Substitutions in a minibinder against a DUF3168 protein

The target was a DUF3168 domain-containing protein from Lachnospiraceae.

Target sequence: MKTAEQAIHDCLWKYLAAKLPVYESRPMKDVGYPFGDFEDFSTGYLATKGRALPQITVNLNIWDKHEKRSNVSAICSHLMDYARGLEKAYGYEVSLRISDSTFTINEDRTVTPSIWRGMVSLVFDIL

Starting binder sequence: SEEPFEFTDEDFREAGAAIRAIVEARTDVPEAKREEVAKRAQRRFDRLAEIQPENGISKAETFAQALRYAERLLDE

The two are predicted to dock like this:
């Protein structure tokens, strides 16, 4: 049986892997572009009257070449749409907390030519 | 002043009625599955309502999510 964190990971992995190469962490080798990687997961809890509800935070990245900023934007935007529509992750009922979820597109100038990084943070409530 | 945003007993009854309308229209789906879908969709409405003060979603979105959930489960 999957944990809630793993269930959400597996859904996101399956969605992204259908669109681009995806890795559990940033590759140490040049794997070409575009690609995505998972950065970290954390489990927190929302205290409600009488109980604590798990929340899963997922951070991941989408990378592409200097001339491909629009592709990073599109992939991040479509990922947000997928996550907003996610209602069930395996045996868990889930809901994206839109107010705490975001993406930011940054230029990485530590290489030449520079590359684009879409930094995606998703927060899911486990219902 | 702003009205408090709370789910009332009538809201829960309206959700139940709307969910029932969706599942009962699906005569192509076996009755046992329609009943299970109705239960699961109601549960989703109730759980979203429970987290509403922290989640900040509207009543309308809460209804929409529960109804969409019912439709998706009927298609599985």
């Amino acid at each position: 049986m999957k944990t809630a964190e793993q269930a959400i990971h597996d859904c996101l992995w399956k969605y992204l892997a259908a669109k681009l190469p995806v890795y559990e962490s940033r590759p140490m080798k040049d794997v070409g572009y575009p690609f995505g990687d998972f950065e970290d997961f954390s489990t927190g809890y929302l205290a409600t009257k009488g109980r604590a509800l798990p929340q899963i935070t997922v951070n991941l990245n989408i990378w592409d070449k200097h001339e491909k900023r629009s592709n990073v934007s599109a992939i991040c935007s479509h990922l947000m749409d997928y996550a907003r529509g996610l209602e069930k992750a395996y045996g868990y009922e889930v809901s994206l907390r839109i107010s705490d979820s975001t993406f930011t597109i940054n230029e990485d100038r530590t290489v030449t030519p520079s590359i684009w990084r879409g930094m995606v943070s998703l927060v899911f409530d486990i219902l | 002043s702003e009205e408090p945003f709370e789910f009332t007993d009538e809201d829960f009854r309206e959700a139940g009625a709307a969910i029932r309308a969706i599942v009962e229209a699906r005569t192509d789906v076996p009755e046992a599955k329609r009943e299970e879908v109705a239960k699961r969709a109601q549960r989703r409405f109730d759980r979203l309502a429970e987290i509403q003060p922290e989640n900040g979603i509207s009543k309308a979105e809460t209804f929409a999510q529960a109804l969409r959930y019912a439709e998706r489960l009927l298609d599985e």

Every structure and binding effect described here was computed, and none was measured.

The first candidate carried E14R and Y69R, which in silico raised affinity for the target. Binder Tyr69, on helix 3, had rested against target Glu87 and Glu93 and hydrogen bonded to the latter. Arg69 formed salt bridges with both, and binder Arg44 and Arg47 also paired with Glu93. Position 14 made no lasting contact, so positive charge beside these acids seemed the likelier cause, though it was not tested alone. This candidate became the incumbent, the design to beat.

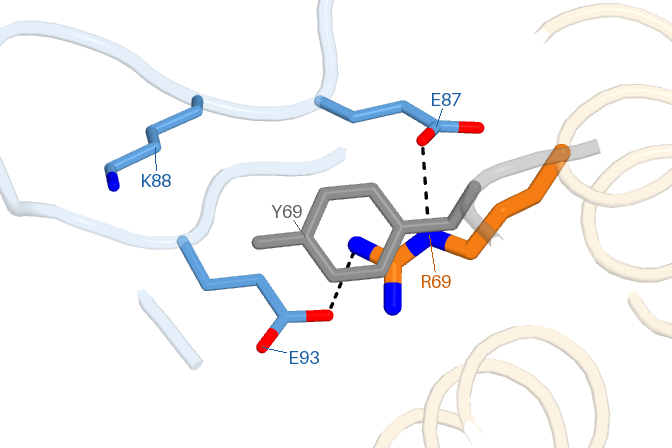
Y69R beside target Glu87, Lys88 and Glu93, with the old side chain gray, the new one orange and target residues blue. Dashes in these pictures mark polar contacts in a single prediction; the discussion ignores those that don't recur across predictions.

When T27P, E54S and N55D were added, the binder was predicted to bind better. Loop positions 27 and 54 had no stable target partner before or after. Binder Asn55 had touched target Leu46, Ala47 and Arg97, whereas Asp55 only grazed Ser99. However, binder Ile51 gained a backbone hydrogen bond to Arg97 and packing against Asp125, while binder Pro53 settled against Arg97. Perhaps the loop sat better as a whole. All three substitutions were kept.

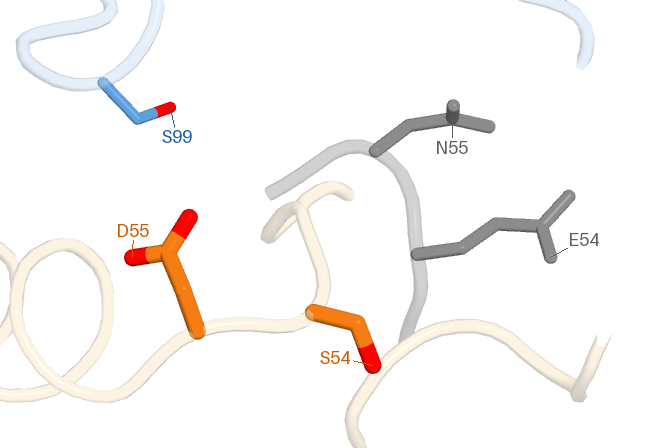
N55D and E54S near target Ser99, with the old binder overlaid on the new pose.

The likely effect of E31A with R40E, both on helix 2, was stronger modelled binding. Position 31 had no lasting target contact. Binder Arg40 had been close to the similarly charged target Lys88, and relieving that repulsion may have helped. Yet Glu40 lay near another acid, target Glu93, and binder Arg69 lost its bridge to that residue, so the contacts did not fully explain the gain. Both substitutions joined the incumbent.

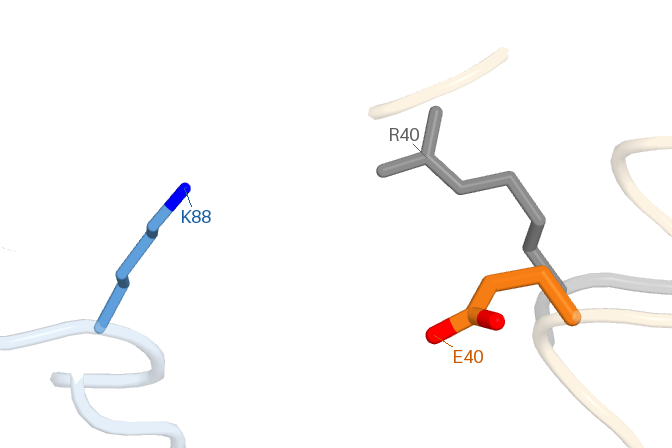
R40E shown with target Lys88.

In silico, R44Q with I51E lowered affinity sharply, leaving no reliable bound arrangement. On helix 2, binder Arg44 had lain against target Glu87, bridged to Glu93 and hydrogen bonded to the Val94 backbone. Binder Ile51 had nestled among target Leu46, Asp125 and Leu127. Glutamine cannot form a salt bridge, and glutamate would bring negative charge to leucines and an aspartate, so either could have been costly. The incumbent stayed.

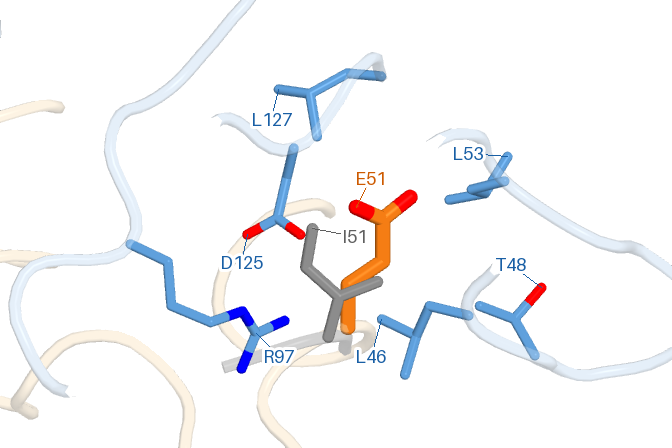
I51E overlaid on the earlier pose, among target Leu46, Asp125 and Leu127.

With D55L and E61W, the binder was predicted to bind far worse, and it could not be placed with confidence. Its loop residue Asp55 had only brushed target Ser99, but Glu61, on helix 3, had paired with target Arg84 and leaned on Ile98. Trading that acid for a bulky, neutral ring was the more plausible problem. Neither substitution was kept.

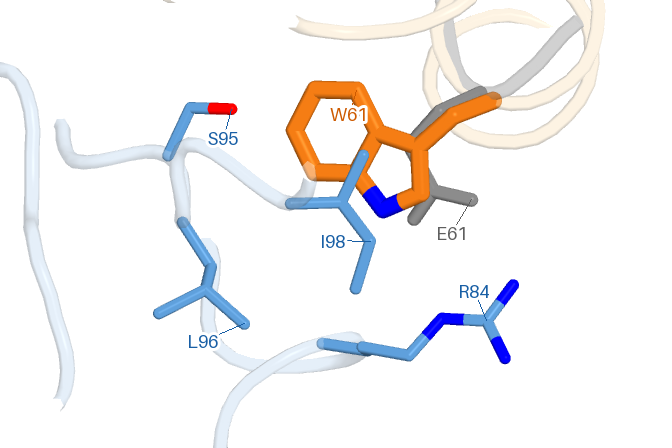
E61W overlaid on the earlier pose, near target Arg84 and Ile98.

The expected effect of I51V, Q65R and R69Y together was much weaker binding, and no dependable complex emerged. Valine shortened the side chain facing target Leu46 and Leu127. On helix 3, arginine replaced the glutamine that had hydrogen bonded to target Ser95, and tyrosine removed a charge paired with target Glu87. Any of these might have mattered, and all were dropped.

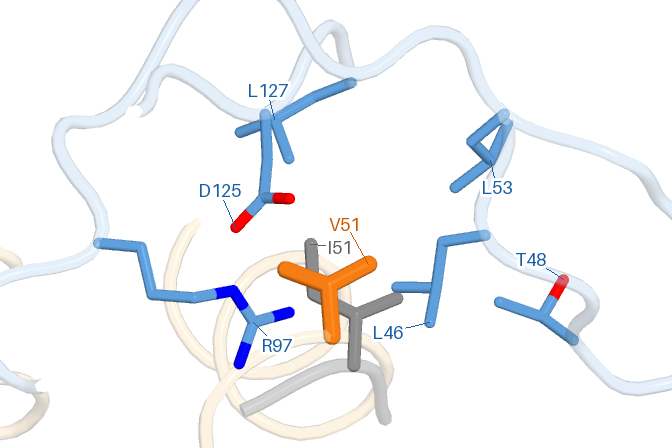
I51V with target Leu46, Asp125 and Leu127.

Computed affinity fell steeply with R47Q and R69Q, and the binder's placement became uncertain. Binder Arg47 had sat near target Arg51, so neutralizing it might have eased repulsion, but binder Arg69 had held a salt bridge with target Glu87. Losing positive charge near the target's acids may have outweighed any relief. The incumbent remained.

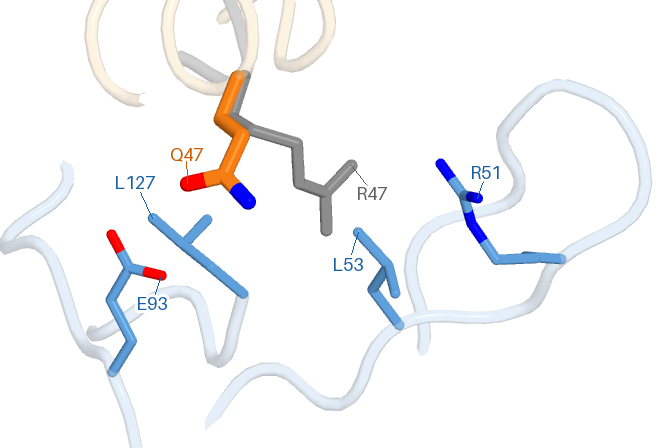
R47Q overlaid on the earlier pose, near target Arg51, Glu93 and Leu127.

When Q65R and R69F were made, predicted binding was far worse, with no trustworthy pose. Phenylalanine could not replace the ionic link from binder Arg69 to target Glu87. Arginine at 65 was longer than the glutamine that had reached target Ser95, and its charge may have sat poorly near target Arg84. This pair was also set aside.

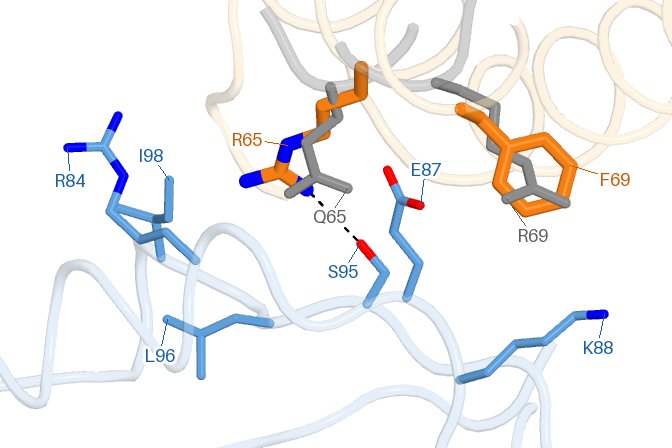
Q65R and R69F with target Arg84, Glu87 and Ser95.

The likely result of R44G, E50R and Q65E was a large loss of modelled binding, and the docking was unresolved. Glycine removed the side chain that had engaged target Glu87, Glu93 and Val94, and it tends to destabilize helices. Binder Glu50 had bridged to target Arg51, which an arginine would presumably repel, while Q65E put a charge on the partner of target Ser95. Their effects could not be separated, and none was retained.

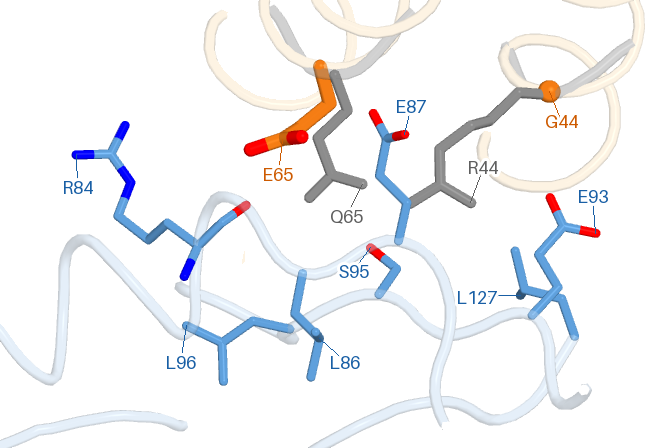
R44G and Q65E overlaid on the earlier pose, near target Glu87, Glu93 and Ser95.

In silico, I51V with Q65R greatly reduced affinity and gave no convincing complex, so the incumbent stood. Binder Arg69 was intact this time, showing that the pair was damaging even without R69Y. Looser packing against target Leu46 and Leu127, a disturbed hydrogen bond to target Ser95, or both could have been responsible.

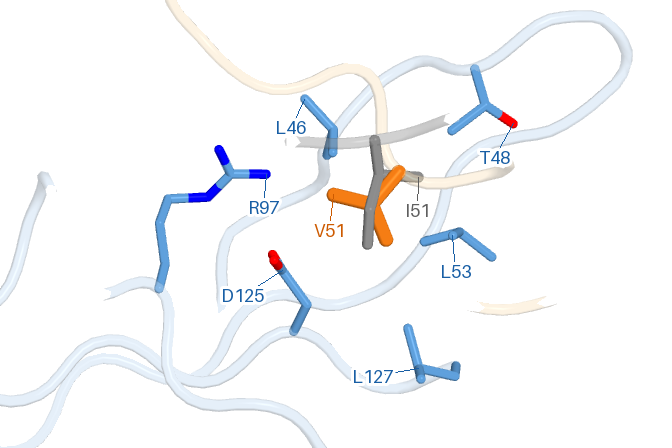
I51V amid target Leu46, Arg97, Asp125 and Leu127.

Given Q52W and P53E in its loop, the binder was expected to bind far worse. Its Gln52 had only skimmed the target, and Trp52 gained a hydrogen bond to target Asp125. But Glu53 lost the proline's contact with target Arg97, and binder Ile51 let go of Leu46, Asp125 and Arg97. New contacts, including a bridge from binder Asp55 to Arg97, apparently did not compensate. The rigid proline may have helped position Ile51. The candidate was discarded.

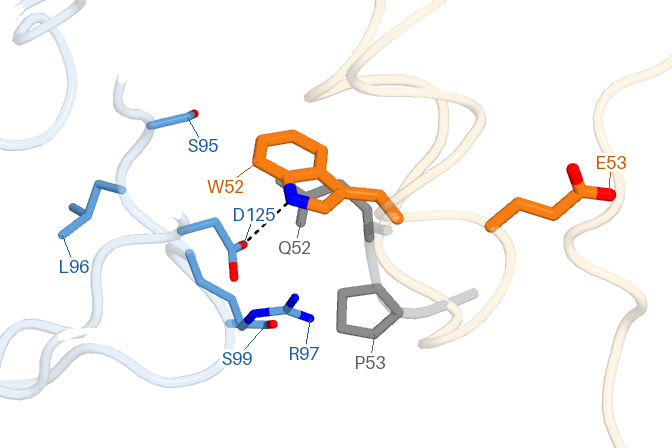
Q52W and P53E beside target Arg97 and Asp125.

The predicted effect of L48F with E50N, on helix 2, was much weaker binding, without a credible bound structure. Binder Leu48 had fitted against target Leu127, where a phenyl ring may have been too bulky, and asparagine gave up the salt bridge from binder Glu50 to target Arg51. Neither went forward.

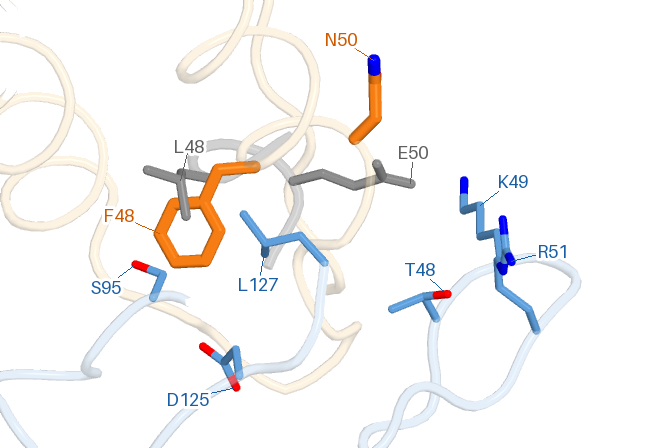
L48F and E50N with target Arg51 and Leu127.

By computation, E50S with R69M cut affinity severely and left the binding mode in doubt. Each removed a salt bridge, the first to target Arg51 and the second to target Glu87. Methionine keeps much of arginine's length without its charge, so the result was consistent with a need for charge pairing at one or both sites. The incumbent was unchanged.

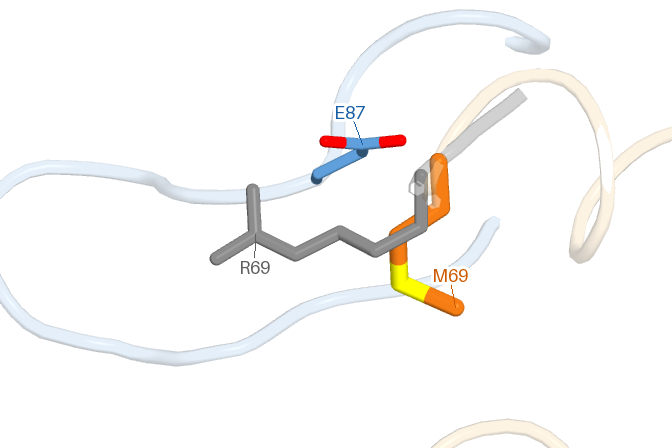
R69M overlaid on the earlier pose, beside target Glu87.

Once F12H and I57V were made, the binder was predicted to bind better. Position 12, on helix 1, had no persistent target contact, and position 57, on helix 3, only grazed target Ile98 with either side chain. Binder Arg68 no longer sat charge to charge with target Arg84, which may have helped, but the substituted residues' own contacts offered no explanation. This candidate became the incumbent.

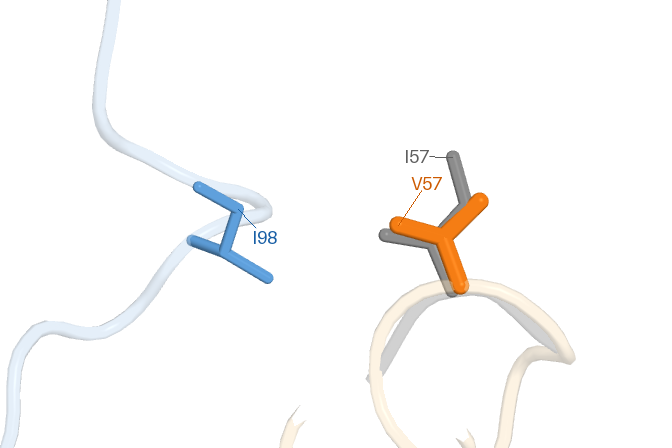
I57V next to target Ile98.

The expected consequence of I51V, Q52A and Q65R was far weaker binding. Binder Val51 still touched target Asp125 and Leu127 but lost Leu46 and Arg97. Binder Ala52 could not keep the glutamine's hydrogen bond to Asp125, and Arg65 lost the one to target Ser95. The binder shifted, gaining loop contacts with Arg97 while its Arg43 and Glu61 lost their bridges to target Glu93 and Arg84. The replaced residues may together have held it in register, and they were retained.

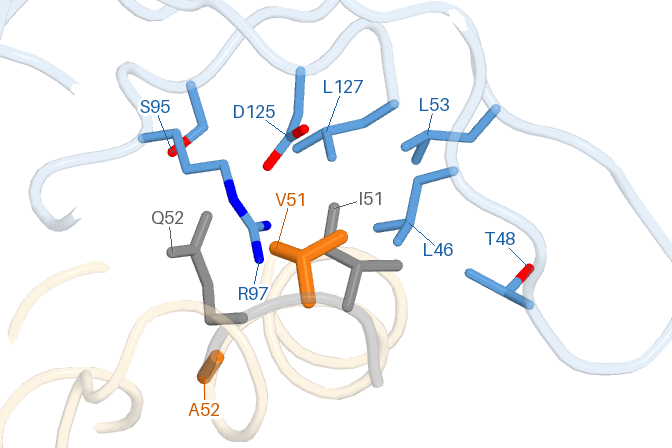
I51V and Q52A near target Leu46, Arg97 and Asp125.

In silico, R43A with D55H lowered affinity greatly, and no pose could be trusted. Binder Asp55 had no regular partner in the incumbent, whereas Arg43, on helix 2, had bridged to target Glu93. That lost bridge was the simpler explanation, although histidine might also have disturbed the loop. Both were rejected.

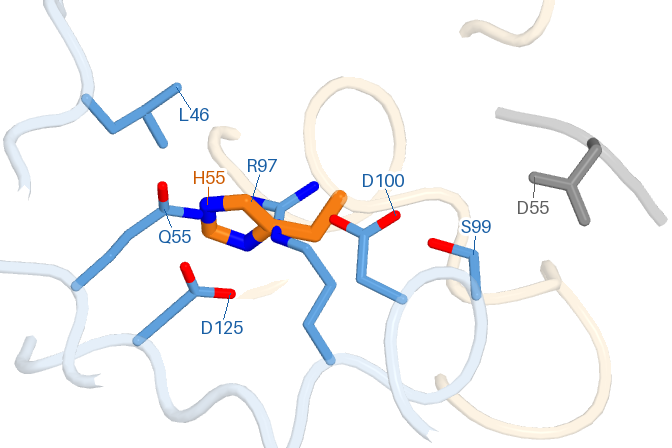
D55H overlaid on the earlier pose, near target Arg97 and Ser99.

With I51F and R72H in place, the binder was modelled as binding far worse. Its Phe51 kept the backbone hydrogen bond to target Arg97 but lay against Thr48 and Leu53 instead of Leu46, Asp125 and Leu127. On helix 3, binder Arg72 had bridged to target Glu87 and hydrogen bonded to the Gly85 backbone, whereas His72 scarcely reached Glu87. The phenyl ring may have been too large, or histidine too short and too weakly charged. The incumbent held.

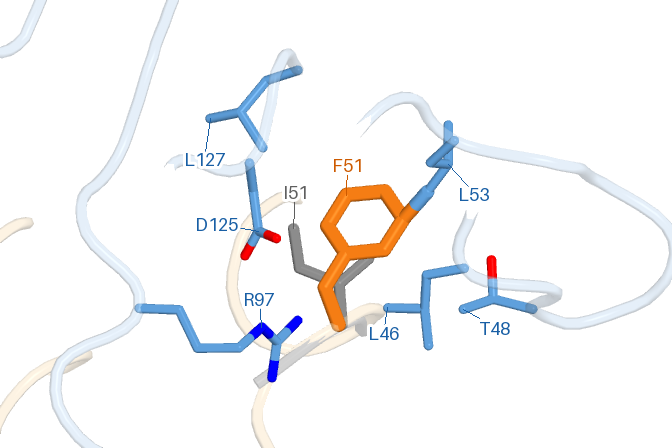
I51F among target Leu46, Thr48, Leu53 and Arg97.

The likely effect of R47I, Q52A and R72Q was much weaker predicted binding. Binder Ile47 removed a like-charge pairing and packed against target Arg51, Leu53 and Leu127. However, binder Ala52 lost the hydrogen bond to target Asp125, and Gln72 gave up the arginine's hold on target Gly85 and Glu87. Binder Arg43 also parted from Glu93, and Ile51 from Arg97 and Leu127. The added packing seemingly could not repay these losses, and the candidate was dropped.

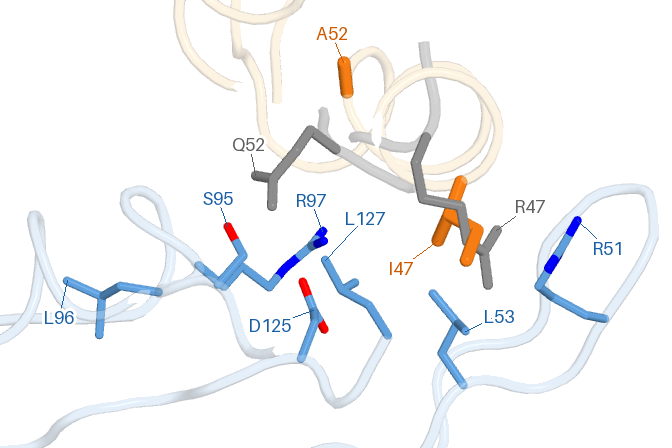
R47I and Q52A with target Arg51, Leu53, Asp125 and Leu127.

The best design overall therefore carried F12H, E14R, T27P, E31A, R40E, E54S, N55D, I57V and Y69R. It was predicted to bind far better than the starting design, with a confidently modelled interface.

Final binder sequence: SEEPFEFTDEDHRRAGAAIRAIVEARPDVPAAKREEVAKEAQRRFDRLAEIQPSDGVSKAETFAQALRRAERLLDE

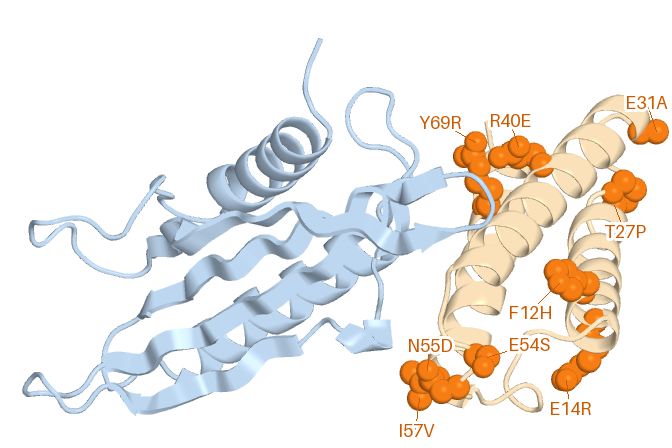
The whole final complex, with the target pale blue, the binder pale orange and side chains that differ from the start as orange spheres.

What, then, did this target want? Substitutions always came in groups, so each preference remained an inference. The predictions favored arginines at binder positions 43, 44, 69 and 72, facing target Glu87 and Glu93. They favored aliphatic side chains of moderate size on helix 2, with Leu48 against target Leu127 and Ile51 against target Leu46, Asp125 and Leu127. Around these, they favored binder Glu61 opposite target Arg84, neutral glutamines at 52 and 65 to hydrogen bond with target Asp125 and Ser95, and keeping binder Glu50 and Pro53.

The predictions argued against stripping charge from those arginines, making position 51 smaller, aromatic or acidic, and putting a charge at 65. Apart from Y69R, the substitutions that accompanied predicted gains lay at the edge of the interface or away from it, leaving its central side chains in place.